The target is a bacterial glycosyltransferase family 2 protein.

Target sequence: MTEQHPLVSIVIPCYNHAQFVQETIQSVIDQDYENIELIIIDDGSKDNSVEVIQEMIPACEERFVRFEFRYRPNKGLCATLNEALEWCEGEYFSPIASDDILISHKTRKQVCL

Starting antibody Fv, with heavy (HC) and light (LC) chains each numbered sequentially: VH: EVQLVESGGGLVKPGGSLKLSCTASGFRFSKEEMSWVRQTPEKRLEWVAFISASSSEIYYPDTVKGRFTISRDNAENTLYLQMSSLKSEDTAIYYCARGLYTPFQYWGLGTTLTVSS VL: DIQMTQSPSSLSASLGGRVTITCKASQDVSKFLAWYQHKPGKGPRLLIHYAKLLGPGIPSRFSGSGSGRDYSFSISNLEPEDVATYYCLQLDSDLSFGAGTKLELK

Co-folded model of the target and the binder:
Amino acid sequence: MTEQHPLVSIVIPCYNHAQFVQETIQSVIDQDYENIELIIIDDGSKDNSVEVIQEMIPACEERFVRFEFRYRPNKGLCATLNEALEWCEGEYFSPIASDDILISHKTRKQVCL
Amino acid sequence: EVQLVESGGGLVKPGGSLKLSCTASGFRFSKEEMSWVRQTPEKRLEWVAFISASSSEIYYPDTVKGRFTISRDNAENTLYLQMSSLKSEDTAIYYCARGLYTPFQYWGLGTTLTVSS
Amino acid sequence: DIQMTQSPSSLSASLGGRVTITCKASQDVSKFLAWYQHKPGKGPRLLIHYAKLLGPGIPSRFSGSGSGRDYSFSISNLEPEDVATYYCLQLDSDLSFGAGTKLELK
Repeated sequence: MTEQHPLVSIVIPCYNHAQFVQETIQSVIDQDYENIELIIIDDGSKDNSVEVIQEMIPACEERFVRFEFRYRPNKGLCATLNEALEWCEGEYFSPIASDDILISHKTRKQVCL
Repeated sequence: EVQLVESGGGLVKPGGSLKLSCTASGFRFSKEEMSWVRQTPEKRLEWVAFISASSSEIYYPDTVKGRFTISRDNAENTLYLQMSSLKSEDTAIYYCARGLYTPFQYWGLGTTLTVSS
Repeated sequence: DIQMTQSPSSLSASLGGRVTITCKASQDVSKFLAWYQHKPGKGPRLLIHYAKLLGPGIPSRFSGSGSGRDYSFSISNLEPEDVATYYCLQLDSDLSFGAGTKLELK
């Protein structure tokens, strides 16, 4: 009845990473673990981060059991992570820098540990 | 299928009080920031209150600060605006809307407050 | 507080035509700028956000541009359902709306 795998909340805080953030988002899409919710919060980027994240929204909505993208004026990383934590409902929590890439099995391994 | 339904508008004399309600459905209300926005008879739109998902952040413009109180009941999916010391310039259609920093995508149909002697 | 100067206050244009509305902010709002359509008896409808991004389900005949303090909004191929009042909104700090532009068809 319930999922055999617990829900994992993945969070991407983004600030001025237009050149990288699509690859970061794609690496979360490509995880071999299915039961993932994703929130992306742009913390007031001055580059094209918001625009390039917007392009990924259809893929994220298709892949994740729950997905949200927010943007707002800068409040800093700690405030951004706290905002994301209020949104999260997963049993596990995984923040990922907007210029980082996950290998495909990382989420599955974290749940098993 | 997001719905926001305002209620509680009416006719009030200057100095009076009134409480507006907004019932939300079709989304996870307890996870979303909410606002009240009003439209004056002159067709101007004015933001009047903001509340975060957990009620930890609440903001008002100076025009209503001290007279209006926004609150929420996340168990009942309901947003409130308690208004006191009402003035004729508070006459407006009041909308509840989802969000503050993310653009208001979802709005209700509004409820009308008239402040008149 | 950021003042938004929206112009013109009203427009009259023909079906199939094109109109442009501008908003100037009293300070840089860093593309935290949205455009709304409002018709009597309905809630406002989000058309454009982040200065140029289309809202969900909004046709591409609506467009936005600008940066810094100066922003523009255009409607091409005007249709009868475009009769409405249009507002800009800045969301950089304290929310403020432009005064509105009433669009009528000839």

All structures and binding effects described here come from computational prediction, not laboratory measurement.

## Mutant 1

In the starting design, our first reference, HC Glu57 (CDR-H2) forms a salt bridge with target Lys75, HC Thr102 (CDR-H3) grazes target Tyr71, and LC Lys31 (CDR-L1) pairs with target Glu51. Which way does affinity move with HC p.Glu57Ile + HC p.Thr102Met + LC p.Lys31Arg?

Prediction: Sharply downward.

No reliable complex emerges. Isoleucine cannot keep the salt bridge, which may contribute, but no mutation can be singled out.

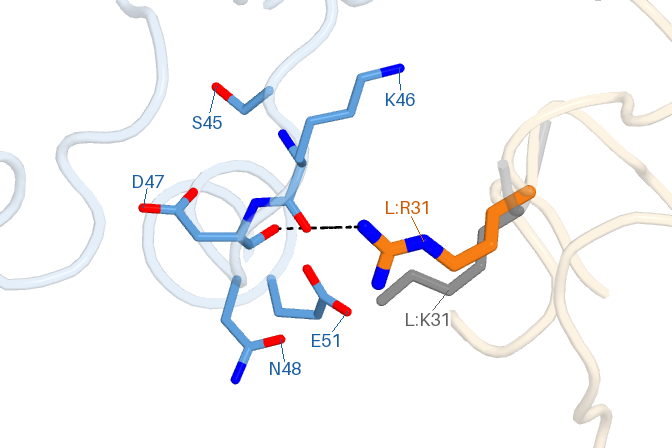
LC p.Lys31Arg near target Lys46, Asp47 and Glu51, with the old side chain gray, the new one orange and target residues blue. Here and below, any dashes link polar atoms that lie close in one sampled model; the text goes by what most predictions agree on, which may be fewer bonds.

## Mutant 2

In CDR-L1, LC Ser30 brushes target Lys46, while LC Phe32 rests against target Tyr71, Arg72 and Pro73. What is expected of LC p.Ser30Glu + LC p.Phe32Tyr?

Prediction: Likely improved. This becomes the reference.

LC Glu30 forms a salt bridge with target Lys46. LC Tyr32 keeps the ring contacts and hydrogen-bonds to the target Arg72 backbone. Both plausibly help by adding polar partners without sacrificing packing.

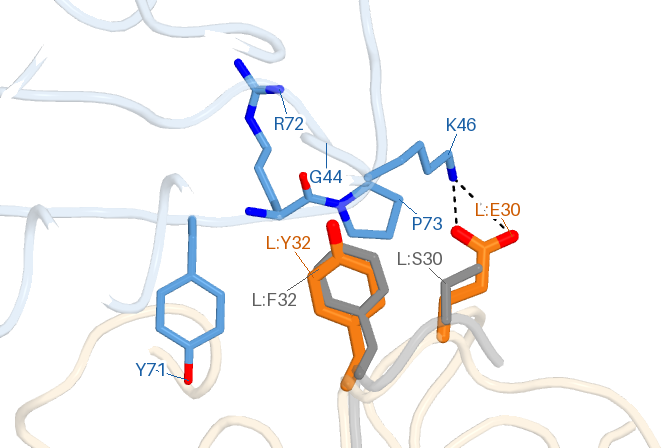
LC p.Ser30Glu and LC p.Phe32Tyr with target Lys46, Tyr71, Arg72 and Pro73.

## Mutant 3

HC Lys31 (CDR-H1) lies against target Trp87 and Glu89, hydrogen-bonds to the target Glu86 backbone, and bonds to target Arg70 through its own backbone. HC Glu57 now only skims target Lys75, and HC Tyr101 (CDR-H3) leans on target Arg72. Is HC p.Lys31Ile + HC p.Glu57Asp + HC p.Tyr101Phe better, worse or equivalent?

Prediction: Worse binder.

HC Ile31 retains only target Trp87, HC Asp57 has no stable partner, and HC Phe101 shifts to target Arg70. Losing lysine's polar contacts is a plausible cause.

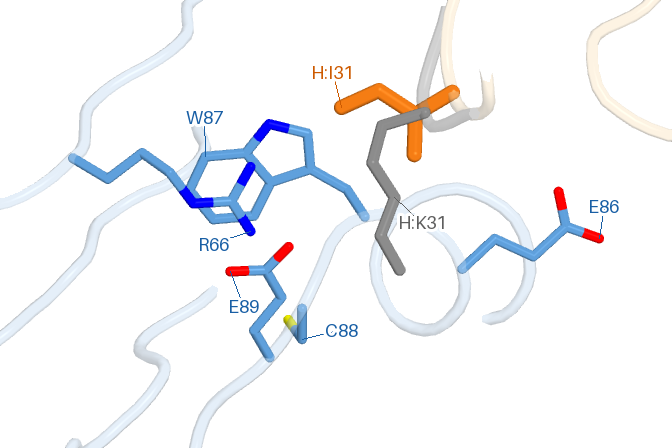
HC p.Lys31Ile with target Glu86, Trp87 and Glu89.

## Mutant 4

In CDR-H3, HC Tyr101 contacts target Arg72, and HC Pro103 grazes target Tyr71. Where does affinity go with HC p.Tyr101Asn + HC p.Pro103Gly?

Prediction: It stays about level, so the reference stands.

HC Asn101 lies along target Arg70, Tyr71 and Arg72. HC Gly103 makes no lasting contact, but HC Thr102 settles against target Tyr71. The loop seems able to compensate for losing the ring.

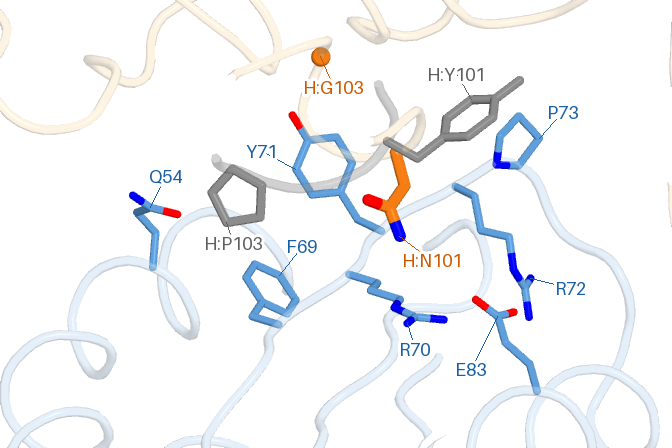
HC p.Tyr101Asn and HC p.Pro103Gly with target Arg70, Tyr71 and Arg72.

## Mutant 5

HC Tyr101 meets target Arg72, while LC Tyr32 covers target Tyr71 to Pro73 and bonds to the backbone there. How should HC p.Tyr101His + LC p.Tyr32Asn compare with the reference?

Prediction: Likely severely impaired.

LC Asn32 only skims target Tyr71 and Pro73. HC His101 moves to target Arg70, and HC Lys31 loses its packing against target Trp87. Since the previous mutant tolerates replacing HC Tyr101, the missing LC ring is the stronger suspect.

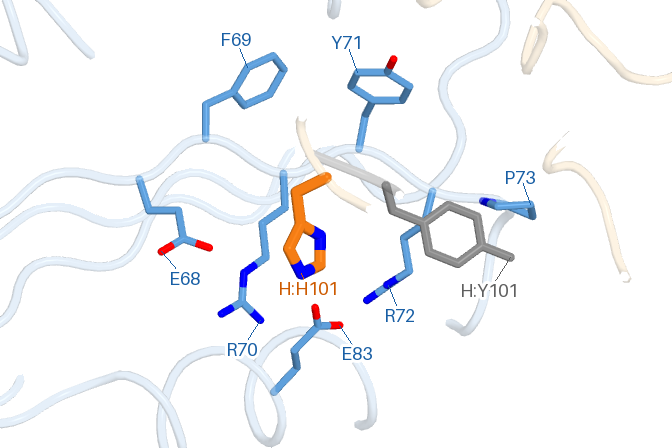
HC p.Tyr101His with target Arg70, Tyr71 and Arg72.

## Mutant 6

HC Lys31 engages target Arg70, Glu86, Trp87 and Glu89, and LC Lys31 pairs with target Glu51. Does HC p.Lys31Ile + LC p.Lys31Glu bind better, worse or equally?

Prediction: Much worse.

The modelled complex is too uncertain to interpret. Both mutations remove a positive charge facing acidic residues, and LC Glu31 would probably repel target Glu51.

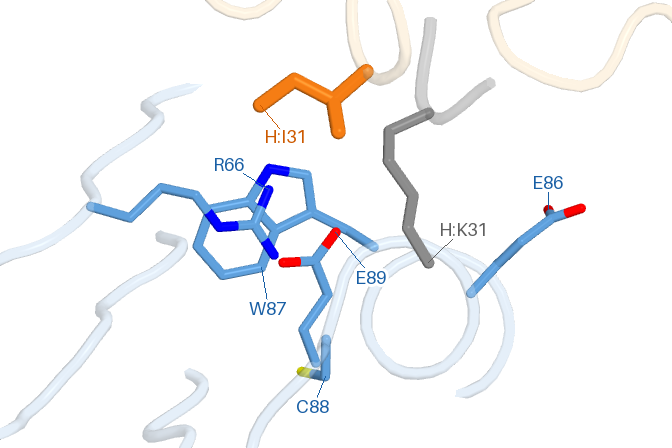
HC p.Lys31Ile with target Arg66, Glu86, Trp87 and Glu89.

## Mutant 7

In CDR-L2, LC Tyr50 sits against target Val50, Glu51 and Tyr71, with its backbone bonding to the last, and LC Leu53 touches target Gln54. HC Thr102 brushes target Phe69 and Arg70. Which way does affinity move with HC p.Thr102Gln + LC p.Tyr50Trp + LC p.Leu53Phe?

Prediction: Upward. This is the new reference.

LC Trp50 keeps the old contacts and adds a hydrogen bond to target Glu51. LC Phe53 spreads across target Val50, Glu51 and Gln54, while HC Gln102 finds no steady partner. Broader aromatic coverage of this target helix probably outweighs the packing lost by HC Tyr101 and LC Lys52.

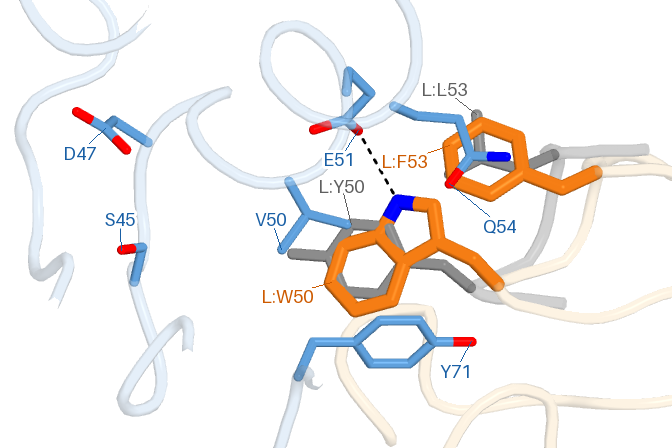
LC p.Tyr50Trp and LC p.Leu53Phe with target Val50, Glu51, Gln54 and Tyr71.

## Mutant 8

HC Leu100 (CDR-H3) has no stable target contact, and LC Asp92 (CDR-L3) grazes target Pro73. What is expected of HC p.Leu100Gly + LC p.Asp92Tyr?

Prediction: Likely improved. Both mutations enter the reference.

Neither new residue gains contacts, so the benefit may be indirect. HC Tyr101 moves from target Arg70 to Arg72 and Lys75, HC Gln102 reaches target Arg70, and HC Glu33 no longer crowds the like-charged target Glu83. Glycine may let CDR-H3 settle differently, though its effect is not isolated.

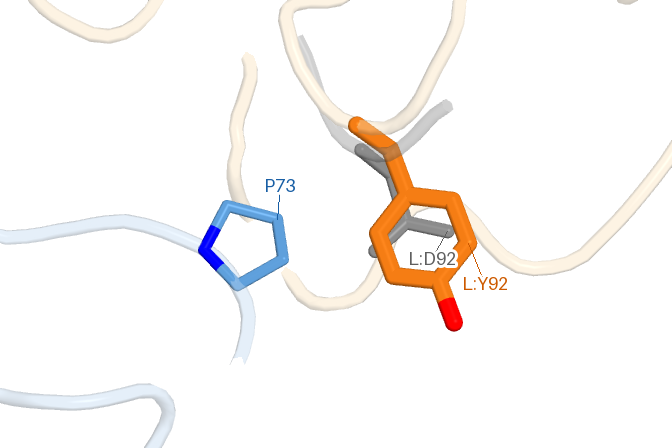
LC p.Asp92Tyr with target Pro73.

## Mutant 9

HC Pro103 lightly touches target Tyr71, and LC Tyr32 spans target Tyr71 to Pro73. Is HC p.Pro103Leu + LC p.Tyr32Thr better, worse or equivalent?

Prediction: Far worse binder.

HC Leu103 stays peripheral, while LC Thr32 loses steady contact altogether. HC Lys31 loses its bond to target Arg70, and LC Phe53 leaves target Val50. As with asparagine, a small side chain at LC 32 apparently cannot replace the ring.

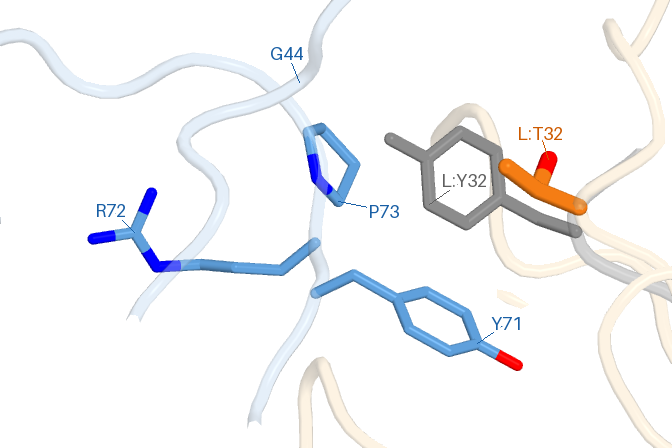
LC p.Tyr32Thr with target Tyr71, Arg72 and Pro73.

## Mutant 10

Framework residue LC His49 both packs against and hydrogen-bonds to target Tyr71, which HC Pro103 grazes. LC Tyr92 skims target Pro73. Where does affinity go with HC p.Pro103Trp + LC p.His49Lys + LC p.Tyr92Val?

Prediction: Downward.

HC Trp103 packs against target Tyr71 and LC Val92 against target Pro73, but LC Lys49 keeps only a glancing contact. HC Tyr101 trades target Arg72 for Arg70 and Glu83, and HC Glu57 loses its salt bridge. The added packing seemingly cannot repay these disruptions and the missing histidine bond.

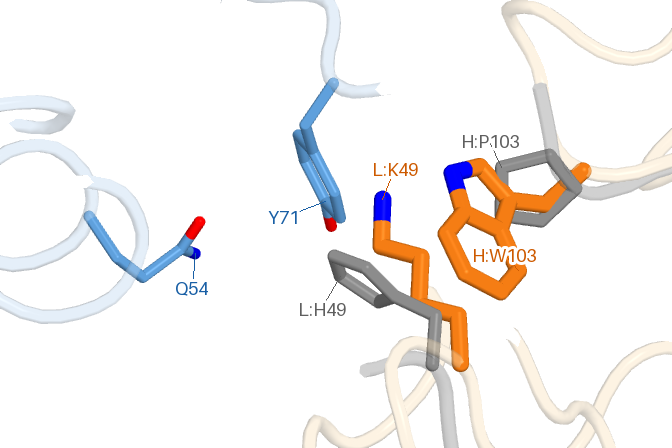
LC p.His49Lys and HC p.Pro103Trp with target Gln54 and Tyr71.

## Mutant 11

HC Lys31 contacts target Arg70, Glu86, Trp87 and Glu89, while HC Tyr101 rests on target Arg72 and Lys75. How should HC p.Lys31Glu + HC p.Tyr101Gln compare with the reference?

Prediction: Likely impaired.

HC Glu31 gains a salt bridge to target Arg66, but loses the bond to target Glu86 and brings negative charge near target Glu89. HC Gln101 keeps target Arg72 and hydrogen-bonds to target Lys75, making the charge reversal the likelier cause.

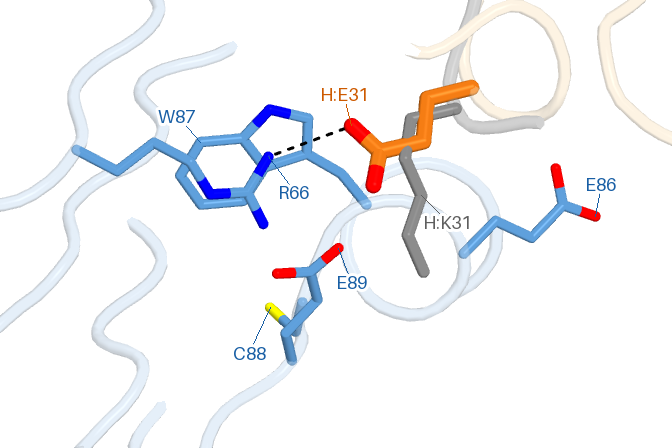
HC p.Lys31Glu with target Arg66, Glu86, Trp87 and Glu89.

## Mutant 12

HC Glu32 (CDR-H1) pairs with target Arg70 but sits near target Glu68. LC Trp50 covers target Val50, Glu51 and Tyr71. Does HC p.Glu32Lys + LC p.Trp50Val bind better, worse or equally?

Prediction: Much worse.

No dependable binding arrangement is found. Valine presumably cannot fill the indole's space or bond to target Glu51, and lysine may repel target Arg70.

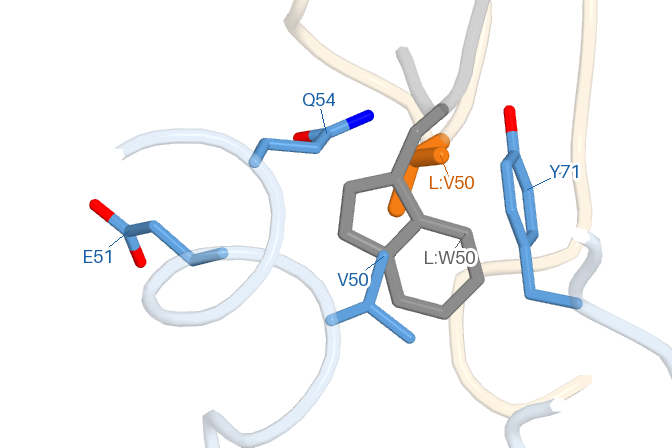
LC p.Trp50Val with target Val50, Glu51 and Tyr71.

## Mutant 13

LC His49 holds target Tyr71, LC Lys52 (CDR-L2) brushes target Glu51, and LC Phe53 covers target Val50, Glu51 and Gln54. Which way does affinity move with LC p.His49Met + LC p.Lys52Tyr + LC p.Phe53Tyr?

Prediction: Downward.

LC Tyr52 hydrogen-bonds to target Glu51, but LC Tyr53 retains only target Gln54. LC Met49 scarcely reaches target Tyr71, and the LC Trp50 backbone loses its bond to that residue. A looser hold on this tyrosine and the helix probably outweighs the new bond.

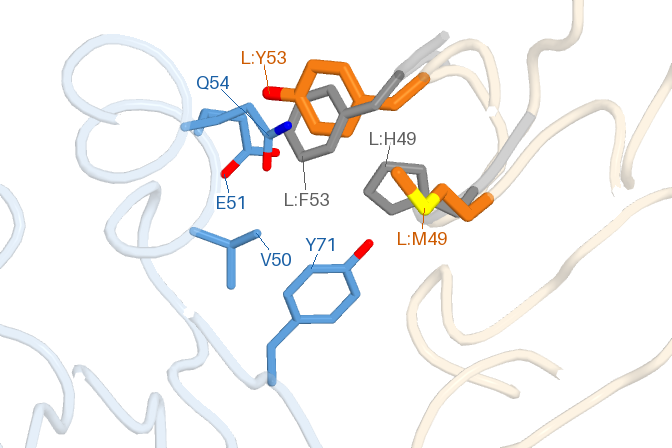
LC p.Phe53Tyr and LC p.His49Met with target Val50, Glu51, Gln54 and Tyr71.

## Mutant 14

HC Arg28 (CDR-H1) forms a salt bridge with target Glu89 but presses against the positive target Arg66. LC Lys52 skims target Glu51. What is expected of HC p.Arg28Asn + LC p.Lys52Thr?

Prediction: Likely comparable, leaving the reference unchanged.

HC Asn28 hydrogen-bonds to target Glu89, and LC Thr52 has no stable partner. Relief from repulsion may offset the lost salt bridge.

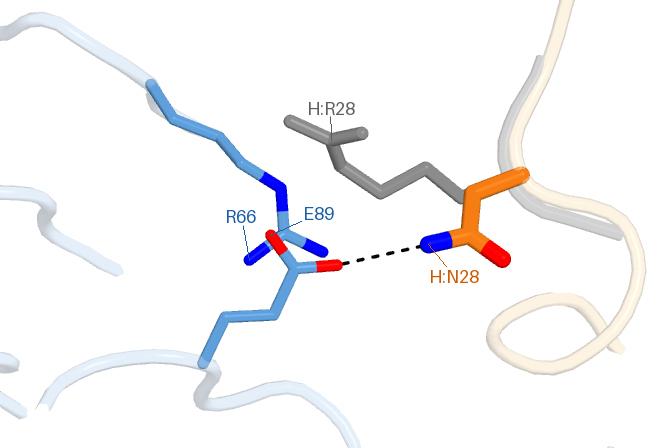
HC p.Arg28Asn with target Arg66 and Glu89.

## Mutant 15

HC Glu32 lies between an attraction to target Arg70 and a repulsion from target Glu68. HC Ser56 (CDR-H2) grazes target Glu86. Is HC p.Glu32Ala + HC p.Ser56Arg better, worse or equivalent?

Prediction: Roughly equivalent. Neither mutation is kept.

HC Ala32 gives up both interactions, while HC Arg56 forms a salt bridge with target Glu86. The gains and losses may cancel.

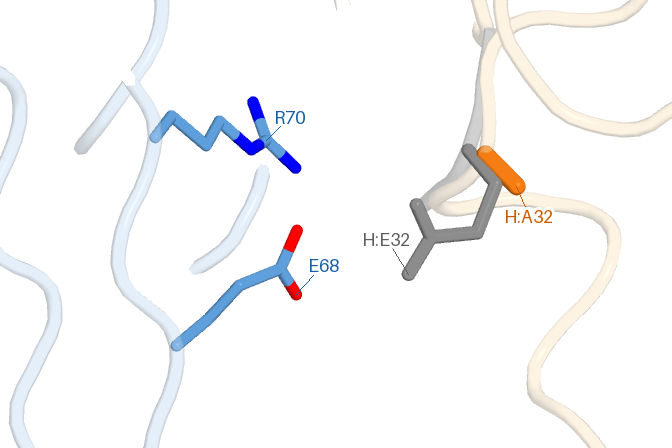
HC p.Glu32Ala with target Glu68 and Arg70.

## Mutant 16

LC Tyr32 lies across target Tyr71 to Pro73 and bonds to the target Arg72 backbone. LC Phe53 contacts target Val50, Glu51 and Gln54. Where does affinity go with LC p.Tyr32Phe + LC p.Phe53Trp?

Prediction: Downward.

Both rings keep their packing partners, but LC Phe32 lacks the hydroxyl for the backbone bond, and LC Trp50 loses its bond to target Glu51. These losses likely explain the decline, despite a new bond from HC Lys31 to the target Cys88 backbone.

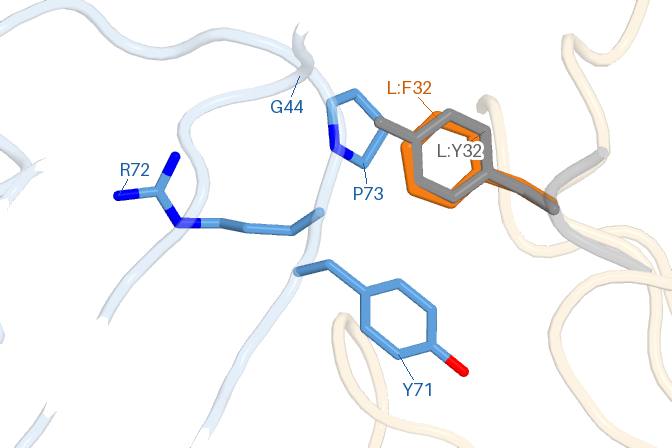
LC p.Tyr32Phe with target Tyr71, Arg72 and Pro73.

## What the predictions favor

Mutant 8 is the best design overall, with a confidently modelled interface and far better predicted binding than the start. It carries HC p.Leu100Gly + HC p.Thr102Gln + LC p.Ser30Glu + LC p.Phe32Tyr + LC p.Tyr50Trp + LC p.Leu53Phe + LC p.Asp92Tyr.

Final sequence: VH: EVQLVESGGGLVKPGGSLKLSCTASGFRFSKEEMSWVRQTPEKRLEWVAFISASSSEIYYPDTVKGRFTISRDNAENTLYLQMSSLKSEDTAIYYCARGGYQPFQYWGLGTTLTVSS VL: DIQMTQSPSSLSASLGGRVTITCKASQDVEKYLAWYQHKPGKGPRLLIHWAKFLGPGIPSRFSGSGSGRDYSFSISNLEPEDVATYYCLQLYSDLSFGAGTKLELK

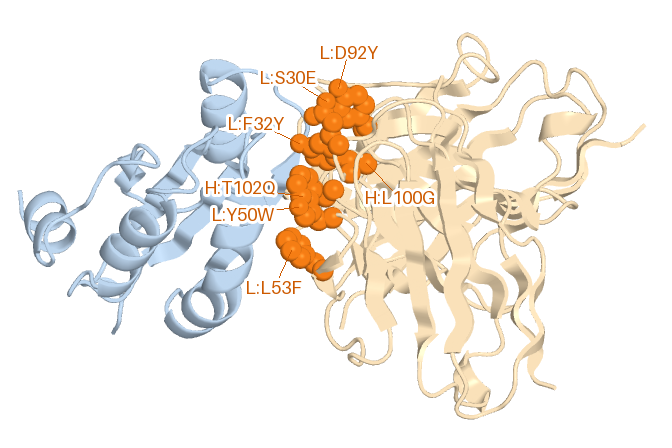
The final complex, with the target pale blue, the binder pale orange and side chains that differ from the start as orange spheres.

The predictions favor a ring-rich light chain over target Tyr71 to Pro73 and the helix bearing Val50, Glu51 and Gln54. That means tyrosine at LC 32, histidine at LC 49 and tryptophan at LC 50, each combining packing with hydrogen bonding, plus phenylalanine at LC 53.

Around this core, they favor complementary charges: LC Glu30 for target Lys46, LC Lys31 for target Glu51, HC Glu57 for target Lys75, and HC Lys31 beside target Glu86 and Glu89. In CDR-H3, HC Tyr101 and Gln102 follow the target strand from Arg70 to Arg72, although the ring at HC 101 appears replaceable. HC 28, HC 32 and LC 52 also tolerate some substitutions.

Because mutations come in groups, individual roles remain inferences. The pattern argues against small side chains at LC 32 or LC 50, removing the LC Tyr32 hydroxyl, replacing LC His49, and putting hydrophobic or acidic residues in place of either chain's Lys31.